# Side-chain swaps at the interface of a minibinder and a phasin domain

The target was a phasin domain-containing protein from Pseudomonadota, possibly a single domain of it. Its binding site was largely helical, with a nonpolar centre between a charged N-terminal stretch and a short loop.

Target sequence: MNKELREFRRLEQVCLEQAALSTMDLAKSGLLKVADDCRIAAEAIEAQSPRGAFTGAVQALRLAWSVTRTPKRH

Starting minibinder, 86 residues: LEEELAAIRRIGRFITRFIEEHPGIIAEYLRRILDGLDEIEFVIVEHGEASEEEKREELRRILRIYEAALELVLRIARELAEEESQ

Backbone model:
């Protein structure tokens, strides 16, 4: 597993832990947002790996098939 | 609050330098995370009703996240240094 992926997952967990302790509503919301950004970073890094890129291409192809009665290219 | 803010600023400057020196996908996400933390810091400092102790406790929470992000950066930087020694 990619080491950078693990580091962003750990950072996400720290953000979630601190959000759980926060008593200031807007700060808590911001911490949850940062946790989500950490998750997105981990997922983006995973998608750049050869295995992740293949999985993403398969998913995209499946979605394209579901809309084949419309123009396929933008 | 000055002590917590100074620690946050010091760590933020170090991570920002790393971002500038190592452009790429990791740097892009680190910048987004730092921007989010900076917004939270502003919300905490400018809170109209919270006591100073409440603000200090909240700043320490985001400081812990800055510290975790610094650890992430240091681990990545060590890997880059090891690649150079090969």
């Amino acid at each position: 597993m990619n080491k950078e992926l693990r580091e962003f997952r750990r950072l996400e967990q720290v953000c979630l832990e601190q959000a759980a302790l926060s008593t200031m509503d807007l700060a808590k919301s911001g911490l949850l947002k940062v946790a989500d950004d950490c998750r997105i970073a981990a997922e983006a890094i995973e998608a750049q790996s050869p295995r992740g890129a293949f999985t993403g291409a398969v998913q995209a192809l499946r979605l394209a098939w579901s809309v084949t009665r419309t123009p396929k290219r933008h | 609050l000055e002590e917590e803010l100074a620690a946050i600023r010091r760590i933020g400057r170090f991570i920002t330098r790393f971002i500038e020196e190592h452009p790429g996908i990791i740097a892009e996400y680190l910048r987004r995370i730092l921007d989010g933390l900076d917004e939270i810091e502003f919300v905490i400092v400018e809170h109209g009703e919270a006591s100073e102790e409440e603000k200090r406790e909240e700043l320490r929470r985001i400081l812990r996240i800055y510290e975790a992000a610094l650890e992430l950066v240091l681990r990545i930087a060590r890997e880059l240094a090891e690649e150079e020694s090969q």

The binder engaged this site mainly through its second and third helices. All structures and changes in binding were computed, not measured. Each round applied three swaps to the best binder so far, termed the reference, and they were carried forward only where stated.

## The second helix and its flanks

Round 1 introduced p.Ile25Val/p.Ile40Tyr/p.His47Phe. Binder Ile25 had touched target Ala44, binder Ile40 had covered target Ala27, Gly30 and Leu31, and His47 had met target Met24. The variant was predicted to lower affinity sharply. Tyr40 lost target Gly30, Val25 shifted to target Arg62, and Phe47 added target Leu26. Tyrosine may have been too bulky where the helices approached closely.

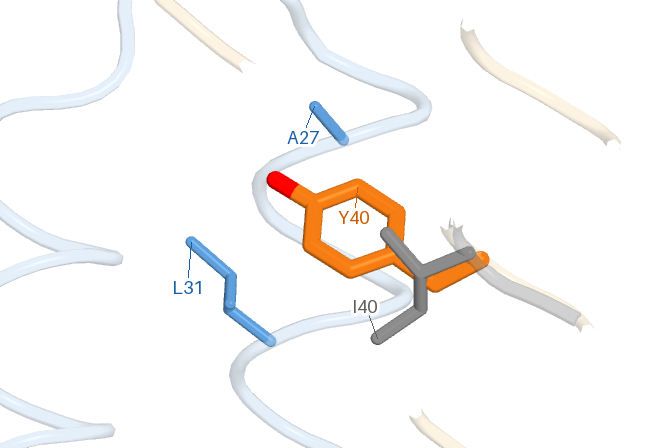
Binder p.Ile40Tyr near target Ala27 and Leu31, with the old binder overlaid on the new pose (old side chain gray, new orange, target residues blue). Dashes in these pictures mark polar contacts in a single prediction; the text counts only contacts that most of the models share.

Round 2 tested p.Tyr29His/p.Glu39Arg/p.Leu72Met. Tyr29 had lain against target Phe8, Ile40, Ala41 and Ala44, and Leu72 against target Glu7 and Phe8, while Glu39 had no lasting partner. The prediction classed it as affinity-enhancing, and it became the reference. His29 gave up only Ala44, Met72 kept both partners, and Arg39 sat near the similarly charged target Lys33. The smaller ring or flexible methionine may have fitted better around Phe8, though neither was tested alone.

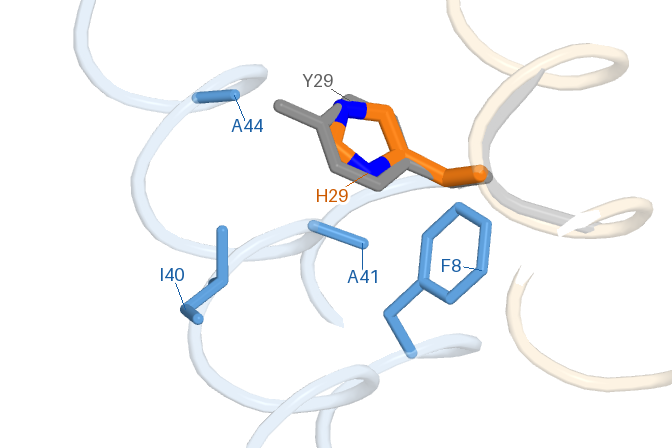
Binder p.Tyr29His near target Phe8, Ile40, Ala41 and Ala44, with the old binder overlaid on the new pose.

## Along the third helix

In round 3, p.Met72Leu/p.Arg75His/p.Ile76Val altered the methionine on target Glu7 and Phe8, an arginine salt-bridged to Glu7, and an isoleucine grazing target Glu4. Binding was expected to stay about level with the reference. His75 lost the bridge but also the like-charge proximity to target Arg10, perhaps offsetting effects. Binder Glu79 also lost its bridge to target Lys3.

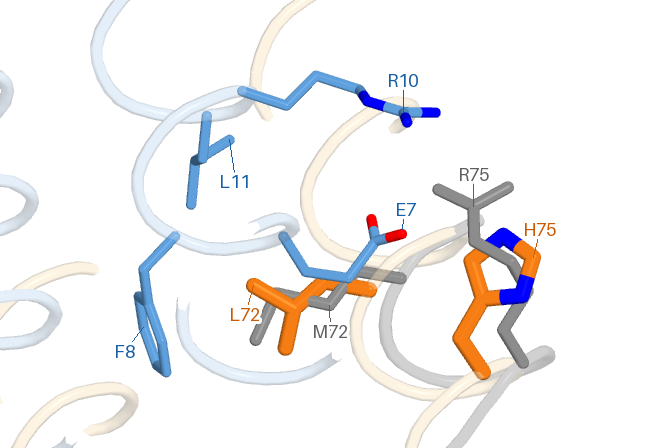
Binder p.Met72Leu/p.Arg75His near target Glu7, Phe8, Arg10 and Leu11.

Round 4 evaluated p.Ile62Phe/p.Leu80Val/p.Glu84Asp. Only Ile62 had steadily touched the target, at Leu31. The computed verdict was strongly unfavorable. Phe62 still met Leu31, but binder Glu58 lost its hydrogen bond to the target Met24 backbone, suggesting that the larger ring disturbed its surroundings.

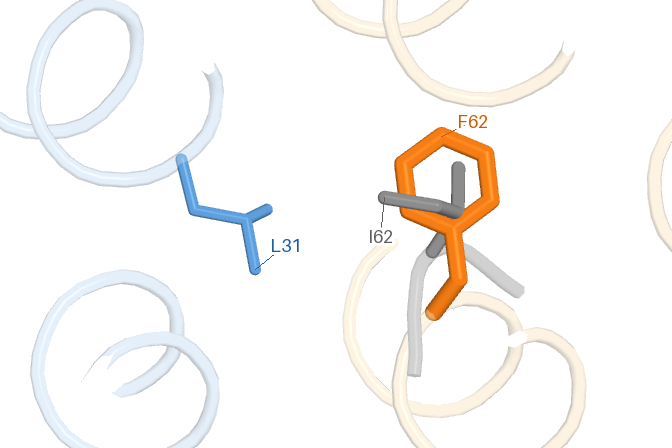
Binder p.Ile62Phe near target Leu31.

Round 5 applied p.His29Asp/p.Arg32Ala/p.Glu58Asp. His29 had contacted target Phe8, Ile40 and Ala41, Arg32 had brushed target Asp37, and Glu58 had hydrogen-bonded to the target loop at Ser22, Thr23 and Met24. In the model, the change seemed to hurt greatly. Asp58 kept the Ser22 bond but lost both backbone bonds, probably for lack of reach. Asp29 lost Ile40 and placed a charge on a nonpolar patch.

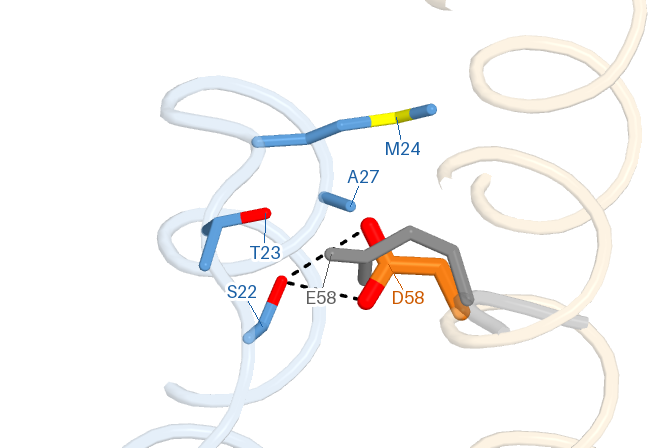
Binder p.Glu58Asp near target Ser22, Thr23, Met24 and Ala27.

Round 6 brought p.Ile26Leu/p.Leu37Ile/p.Glu79Lys. Ile26 had rested on target Glu4 and Phe8, Leu37 on target Val34, and Glu79 had paired with target Lys3. The modelled complex seemed more loosely bound. Although Lys79 formed a salt bridge with Glu4, binder Ile25, His29 and Leu30 each lost a nonpolar contact. Altered branching at positions 26 and 37 may have shifted the second helix.

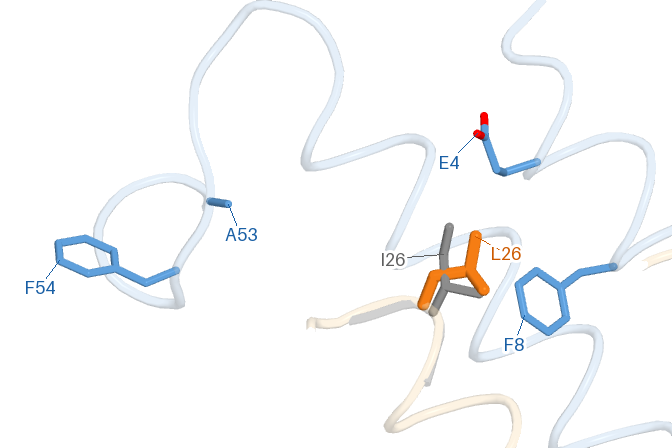
Binder p.Ile26Leu near target Glu4, Phe8, Ala53 and Phe54.

## Around target Leu31 and Gln18

Round 7 examined p.Ile25Pro/p.Arg61Tyr/p.Ile62Val. Ile25 had touched target Ala44 and Gln48, and Ile62 target Leu31. Arg61 had lain along target Gln18, Leu21 and Ser22, hydrogen-bonding to the Leu21 backbone. The variant was predicted to roughly preserve affinity. Tyr61 kept the packing without the bond, while Pro25 and Val62 had no stable contacts, so the lost interactions were probably minor.

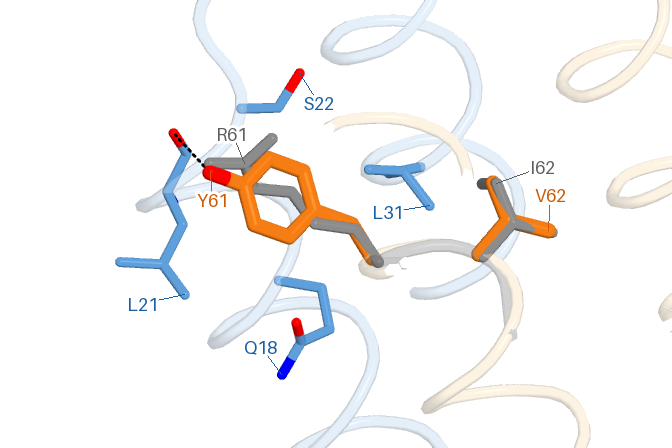
Binder p.Arg61Tyr/p.Ile62Val near target Gln18, Leu21, Ser22 and Leu31.

Round 8 introduced p.Ile40Val/p.Ile62Val/p.Glu84Ala. Both isoleucines had met target Leu31, the first also covering Ala27 and Gly30, whereas Glu84 lay outside the interface. Its computed classification was affinity-enhancing, making it the new reference. Val40 retained its partners and Val62 only grazed Leu31. Smaller side chains may have let the helices settle together, but no new contact explained the gain.

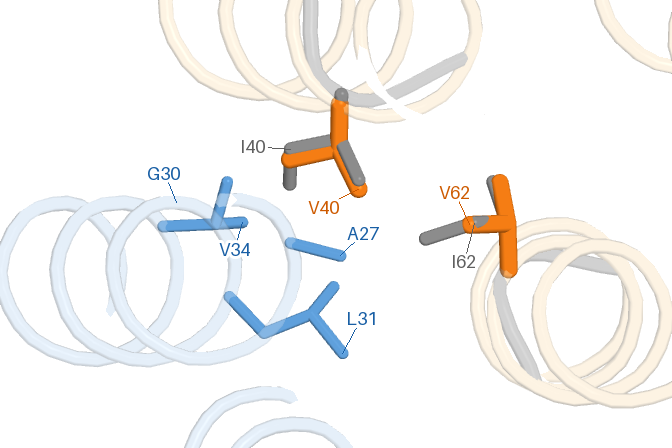
Binder p.Ile40Val/p.Ile62Val near target Ala27, Gly30, Leu31 and Val34.

In round 9, p.His29Arg/p.Arg61Tyr/p.Glu83Ala replaced the histidine on target Phe8, Ile40 and Ala41, the arginine beside target Leu21, and a glutamate without a steady partner. Binding was expected to fall far below that of the reference. Tyr61 preserved the contacts, but Arg29 lost Ile40. Since Tyr61 had been tolerated in round 7, the long, charged Arg29 was the likelier cause.

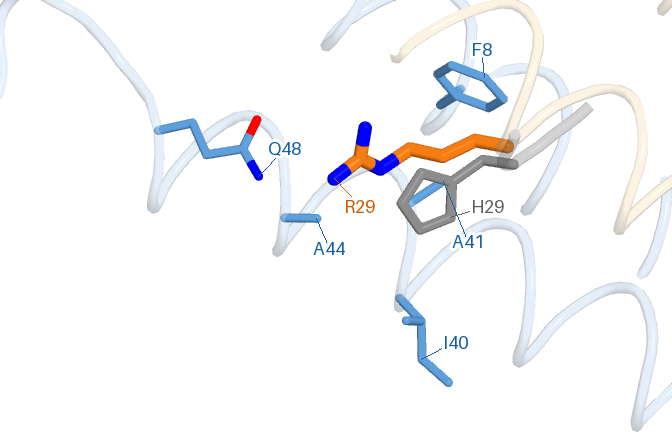
Binder p.His29Arg near target Phe8, Ile40, Ala41, Ala44 and Gln48.

Round 10 evaluated p.Val62Phe/p.Arg64Gln/p.Ile65Asp. Val62 had skimmed target Leu31, Arg64 had touched target Gln18, and Ile65 target Cys15 and Gln18. The prediction was strongly unfavorable, and the binder could not be placed reliably. Burying a charge at position 65 and crowding position 62 were plausible causes.

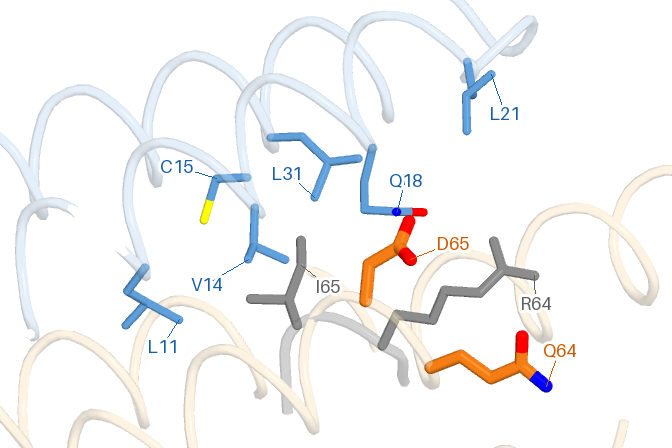
Binder p.Arg64Gln/p.Ile65Asp overlaid on the earlier pose, near target Leu11, Val14, Cys15, Gln18, Leu21 and Leu31.

## The patch at target Phe8 and Leu11

Round 11 tested p.His29Tyr/p.His47Tyr/p.Ala69Leu. His29 had contacted target Phe8, Ile40 and Ala41, His47 target Met24, and Ala69 target Leu11. The change seemed to hurt predicted binding. Tyr29 exchanged target Ile40 for Ala44, Tyr47 added target Leu26, and Leu69 stayed on Leu11. The added bulk may have fitted less comfortably.

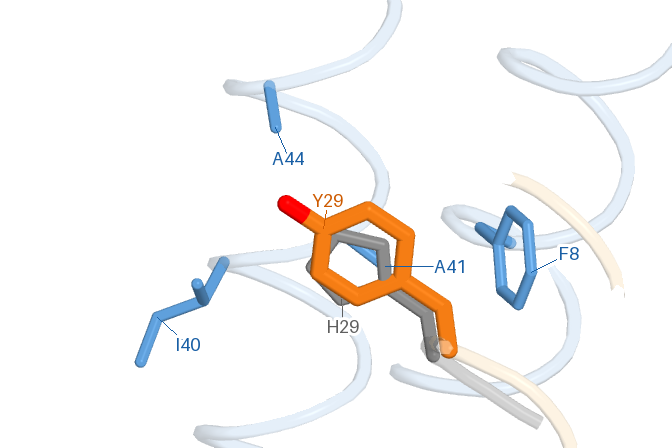
Binder p.His29Tyr near target Phe8, Ile40, Ala41 and Ala44.

Round 12 applied p.His29Met/p.Arg61Gln/p.Met72Tyr. His29 and Met72 had both touched target Phe8, and Arg61 had bonded to the target Leu21 backbone. The modelled complex seemed much more loosely bound. That bond disappeared, Met29 lost target Ile40, and binder Ile33 and Ala69 parted from target Leu11. Tyr72 kept its partners but may have wedged the surfaces apart.

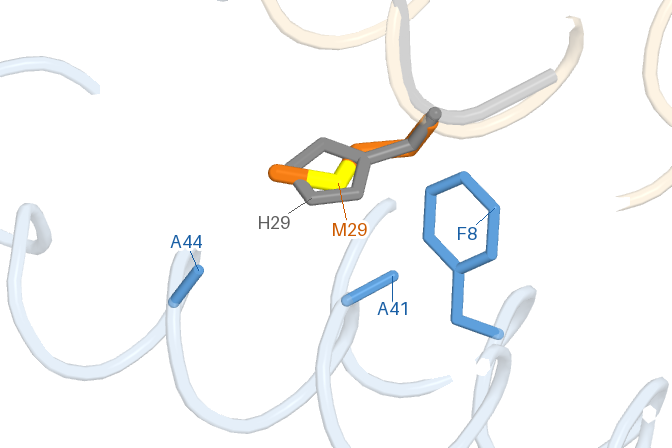
Binder p.His29Met near target Phe8, Ala41 and Ala44, with the old binder overlaid on the new pose.

In round 13, p.His29Trp/p.Ile65Phe/p.Ala68Met enlarged the histidine by target Phe8, the isoleucine on target Cys15 and Gln18, and the alanine on target Val14. The variant was predicted to lower affinity greatly. Each new side chain reached further, Phe65 extending to target Leu11, Val34 and Cys38, yet binder Ile33 and Ala69 again lost Leu11. The new contacts probably came at the expense of existing packing.

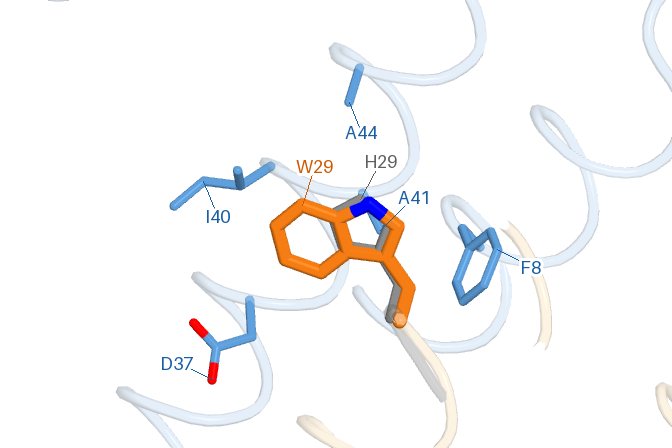
Binder p.His29Trp near target Phe8, Asp37, Ile40, Ala41 and Ala44.

## The target loop and adjoining helices

Round 14 examined p.Glu54Trp/p.Glu58Ser/p.Val62Asp. Glu54 had no regular partner, Glu58 had hydrogen-bonded to target Ser22, Thr23 and Met24, and Val62 had grazed target Leu31. The prediction classed it as severely affinity-reducing and gave no dependable arrangement of the complex. Serine was probably too short to span the loop, and aspartate ill suited to a nonpolar neighbour.

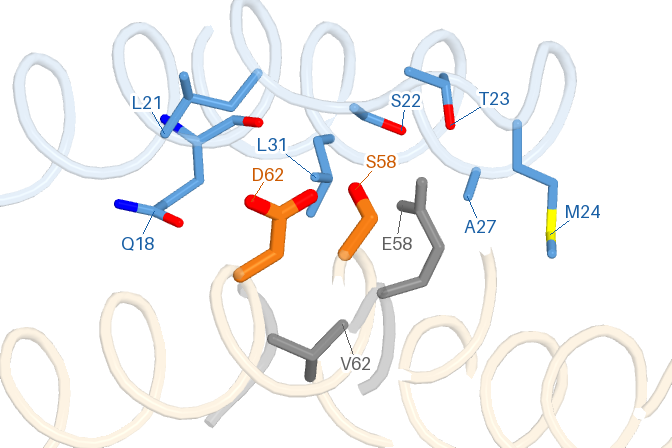
Binder p.Glu58Ser/p.Val62Asp overlaid on the earlier pose, near target Ser22, Thr23, Met24 and Leu31.

Round 15 brought p.Val40Ile/p.Arg64Ser/p.Ile65Ser. Val40 had covered target Ala27, Gly30 and Leu31, Arg64 target Gln18, and Ile65 target Cys15 and Gln18. Binding was expected to drop steeply relative to the reference. Positions 40 and 64 kept their partners, but Ser65 made only glancing contacts, suggesting that a small polar residue left this space underfilled.

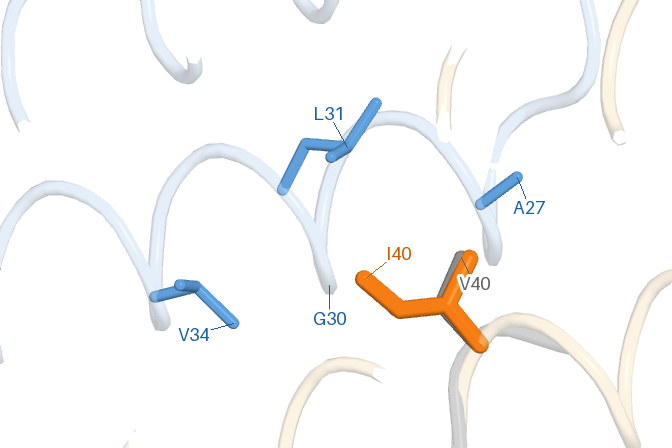
Binder p.Val40Ile near target Ala27, Gly30, Leu31 and Val34, with the old binder overlaid on the new pose.

Round 16 evaluated p.Leu37Lys/p.Ile44Gly/p.Met72Gln. Leu37 had rested on target Val34, Ile44 on target Met24 and Ala27, and Met72 on target Glu7 and Phe8. The computed verdict was highly unfavorable, with the binding geometry too uncertain to read. All three swaps reduced nonpolar character, and glycine may also have destabilized the second helix.

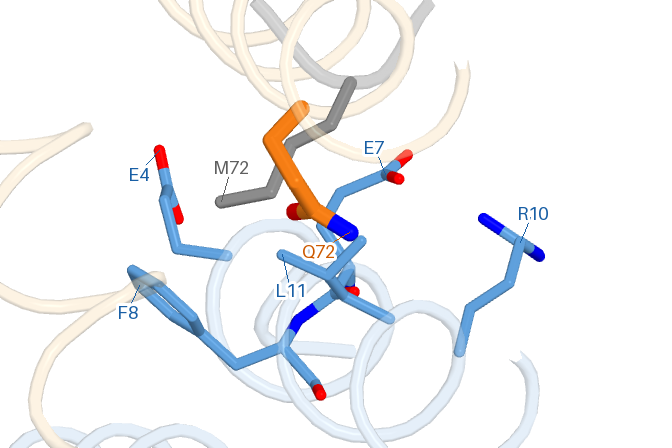
Binder p.Met72Gln overlaid on the earlier pose, near target Glu4, Glu7, Phe8, Arg10 and Leu11.

## Across the rim and centre

Round 17 tested p.Arg61Thr/p.Ile65Val/p.Glu79Asp. Arg61 had lain along target Gln18, Leu21 and Ser22, Ile65 on target Cys15 and Gln18, and Glu79 had paired with target Lys3. The change seemed to do little to predicted binding. Thr61 made only faint contacts, but Val65 kept the packing and Asp79 the salt bridge, which apparently sufficed.

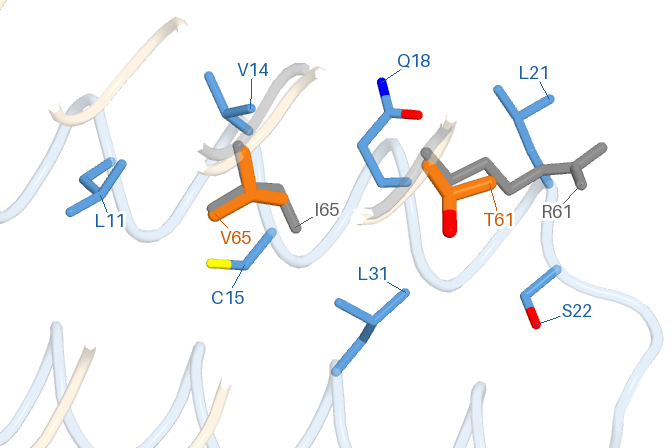
Binder p.Arg61Thr/p.Ile65Val near target Cys15, Gln18, Leu21, Ser22 and Leu31.

In round 18, p.Ile25Pro/p.His47Ser/p.Glu79Ala replaced residues touching target Ala44, Met24 and Lys3, respectively. The modelled complex seemed about as tightly bound. Ser47 still met Met24, while Pro25 and Ala79 disengaged. These peripheral contacts probably contributed little, as is common for salt bridges exposed to water.

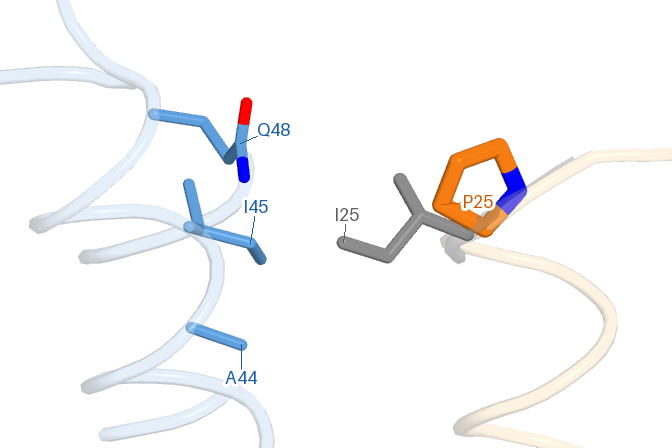
Binder p.Ile25Pro near target Ala44, Ile45 and Gln48.

Round 19 introduced p.Ile33Ala/p.Arg61Leu/p.Ala69Gly. Ile33 had sat among target Phe8, Leu11 and Cys38, Arg61 had bonded to target Leu21, and Ala69 had touched Leu11. The variant was predicted to lower affinity sharply. Ala33 merely brushed target Val34, Gly69 hardly reached Leu11, and Leu61 packed without the bond. Because position 61 had tolerated losing that bond before, a hollowed centre was the likelier explanation.

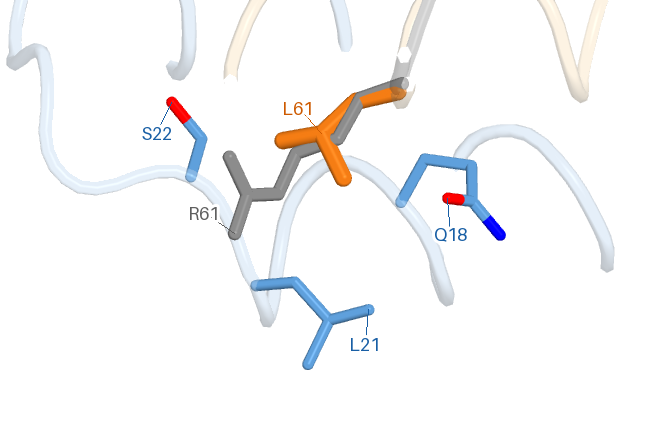
Binder p.Arg61Leu near target Gln18, Leu21 and Ser22.

## The interface as a whole

The best design was the reference from round 8, carrying p.Tyr29His/p.Glu39Arg/p.Ile40Val/p.Ile62Val/p.Leu72Met/p.Glu84Ala. It was predicted to bind better than the starting binder, with a confidently modelled interface.

Final sequence: LEEELAAIRRIGRFITRFIEEHPGIIAEHLRRILDGLDRVEFVIVEHGEASEEEKREELRRVLRIYEAALEMVLRIARELAEEASQ

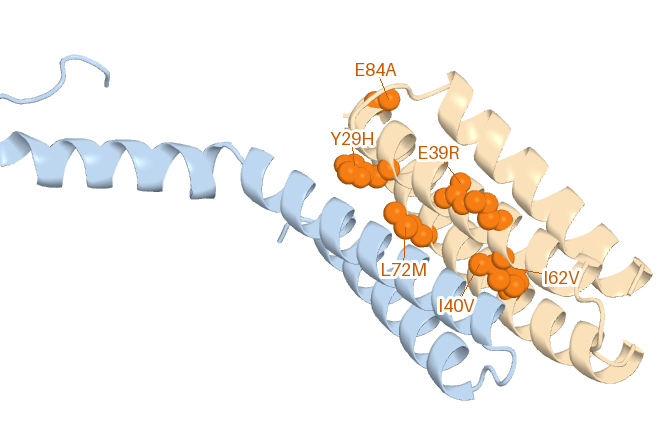
The final complex, with the target pale blue, the binder pale orange and side chains differing from the start as orange spheres.

Because swaps always came in groups, the preferences of single positions remained inferences. The predictions favored a closely fitted, mostly nonpolar binder face: Ile33 and Ala69 against target Leu11, isoleucine or valine at position 65 against target Cys15, and Ile26, Leu37, Ile44 and methionine or leucine at position 72 around them. They also favored histidine at position 29 beside target Phe8, compact valines at 40 and 62 near target Leu31, and a glutamate at 58 long enough to hydrogen-bond to the backbone of the target loop.

Binder positions 25, 47, 61, 75 and 79 appeared more permissive. The changes to avoid, according to the predictions, were aromatic bulk at positions 40, 62, 65 and 72, charged or small polar residues in the nonpolar centre, and shortening of Ile33, Ile44 or Glu58.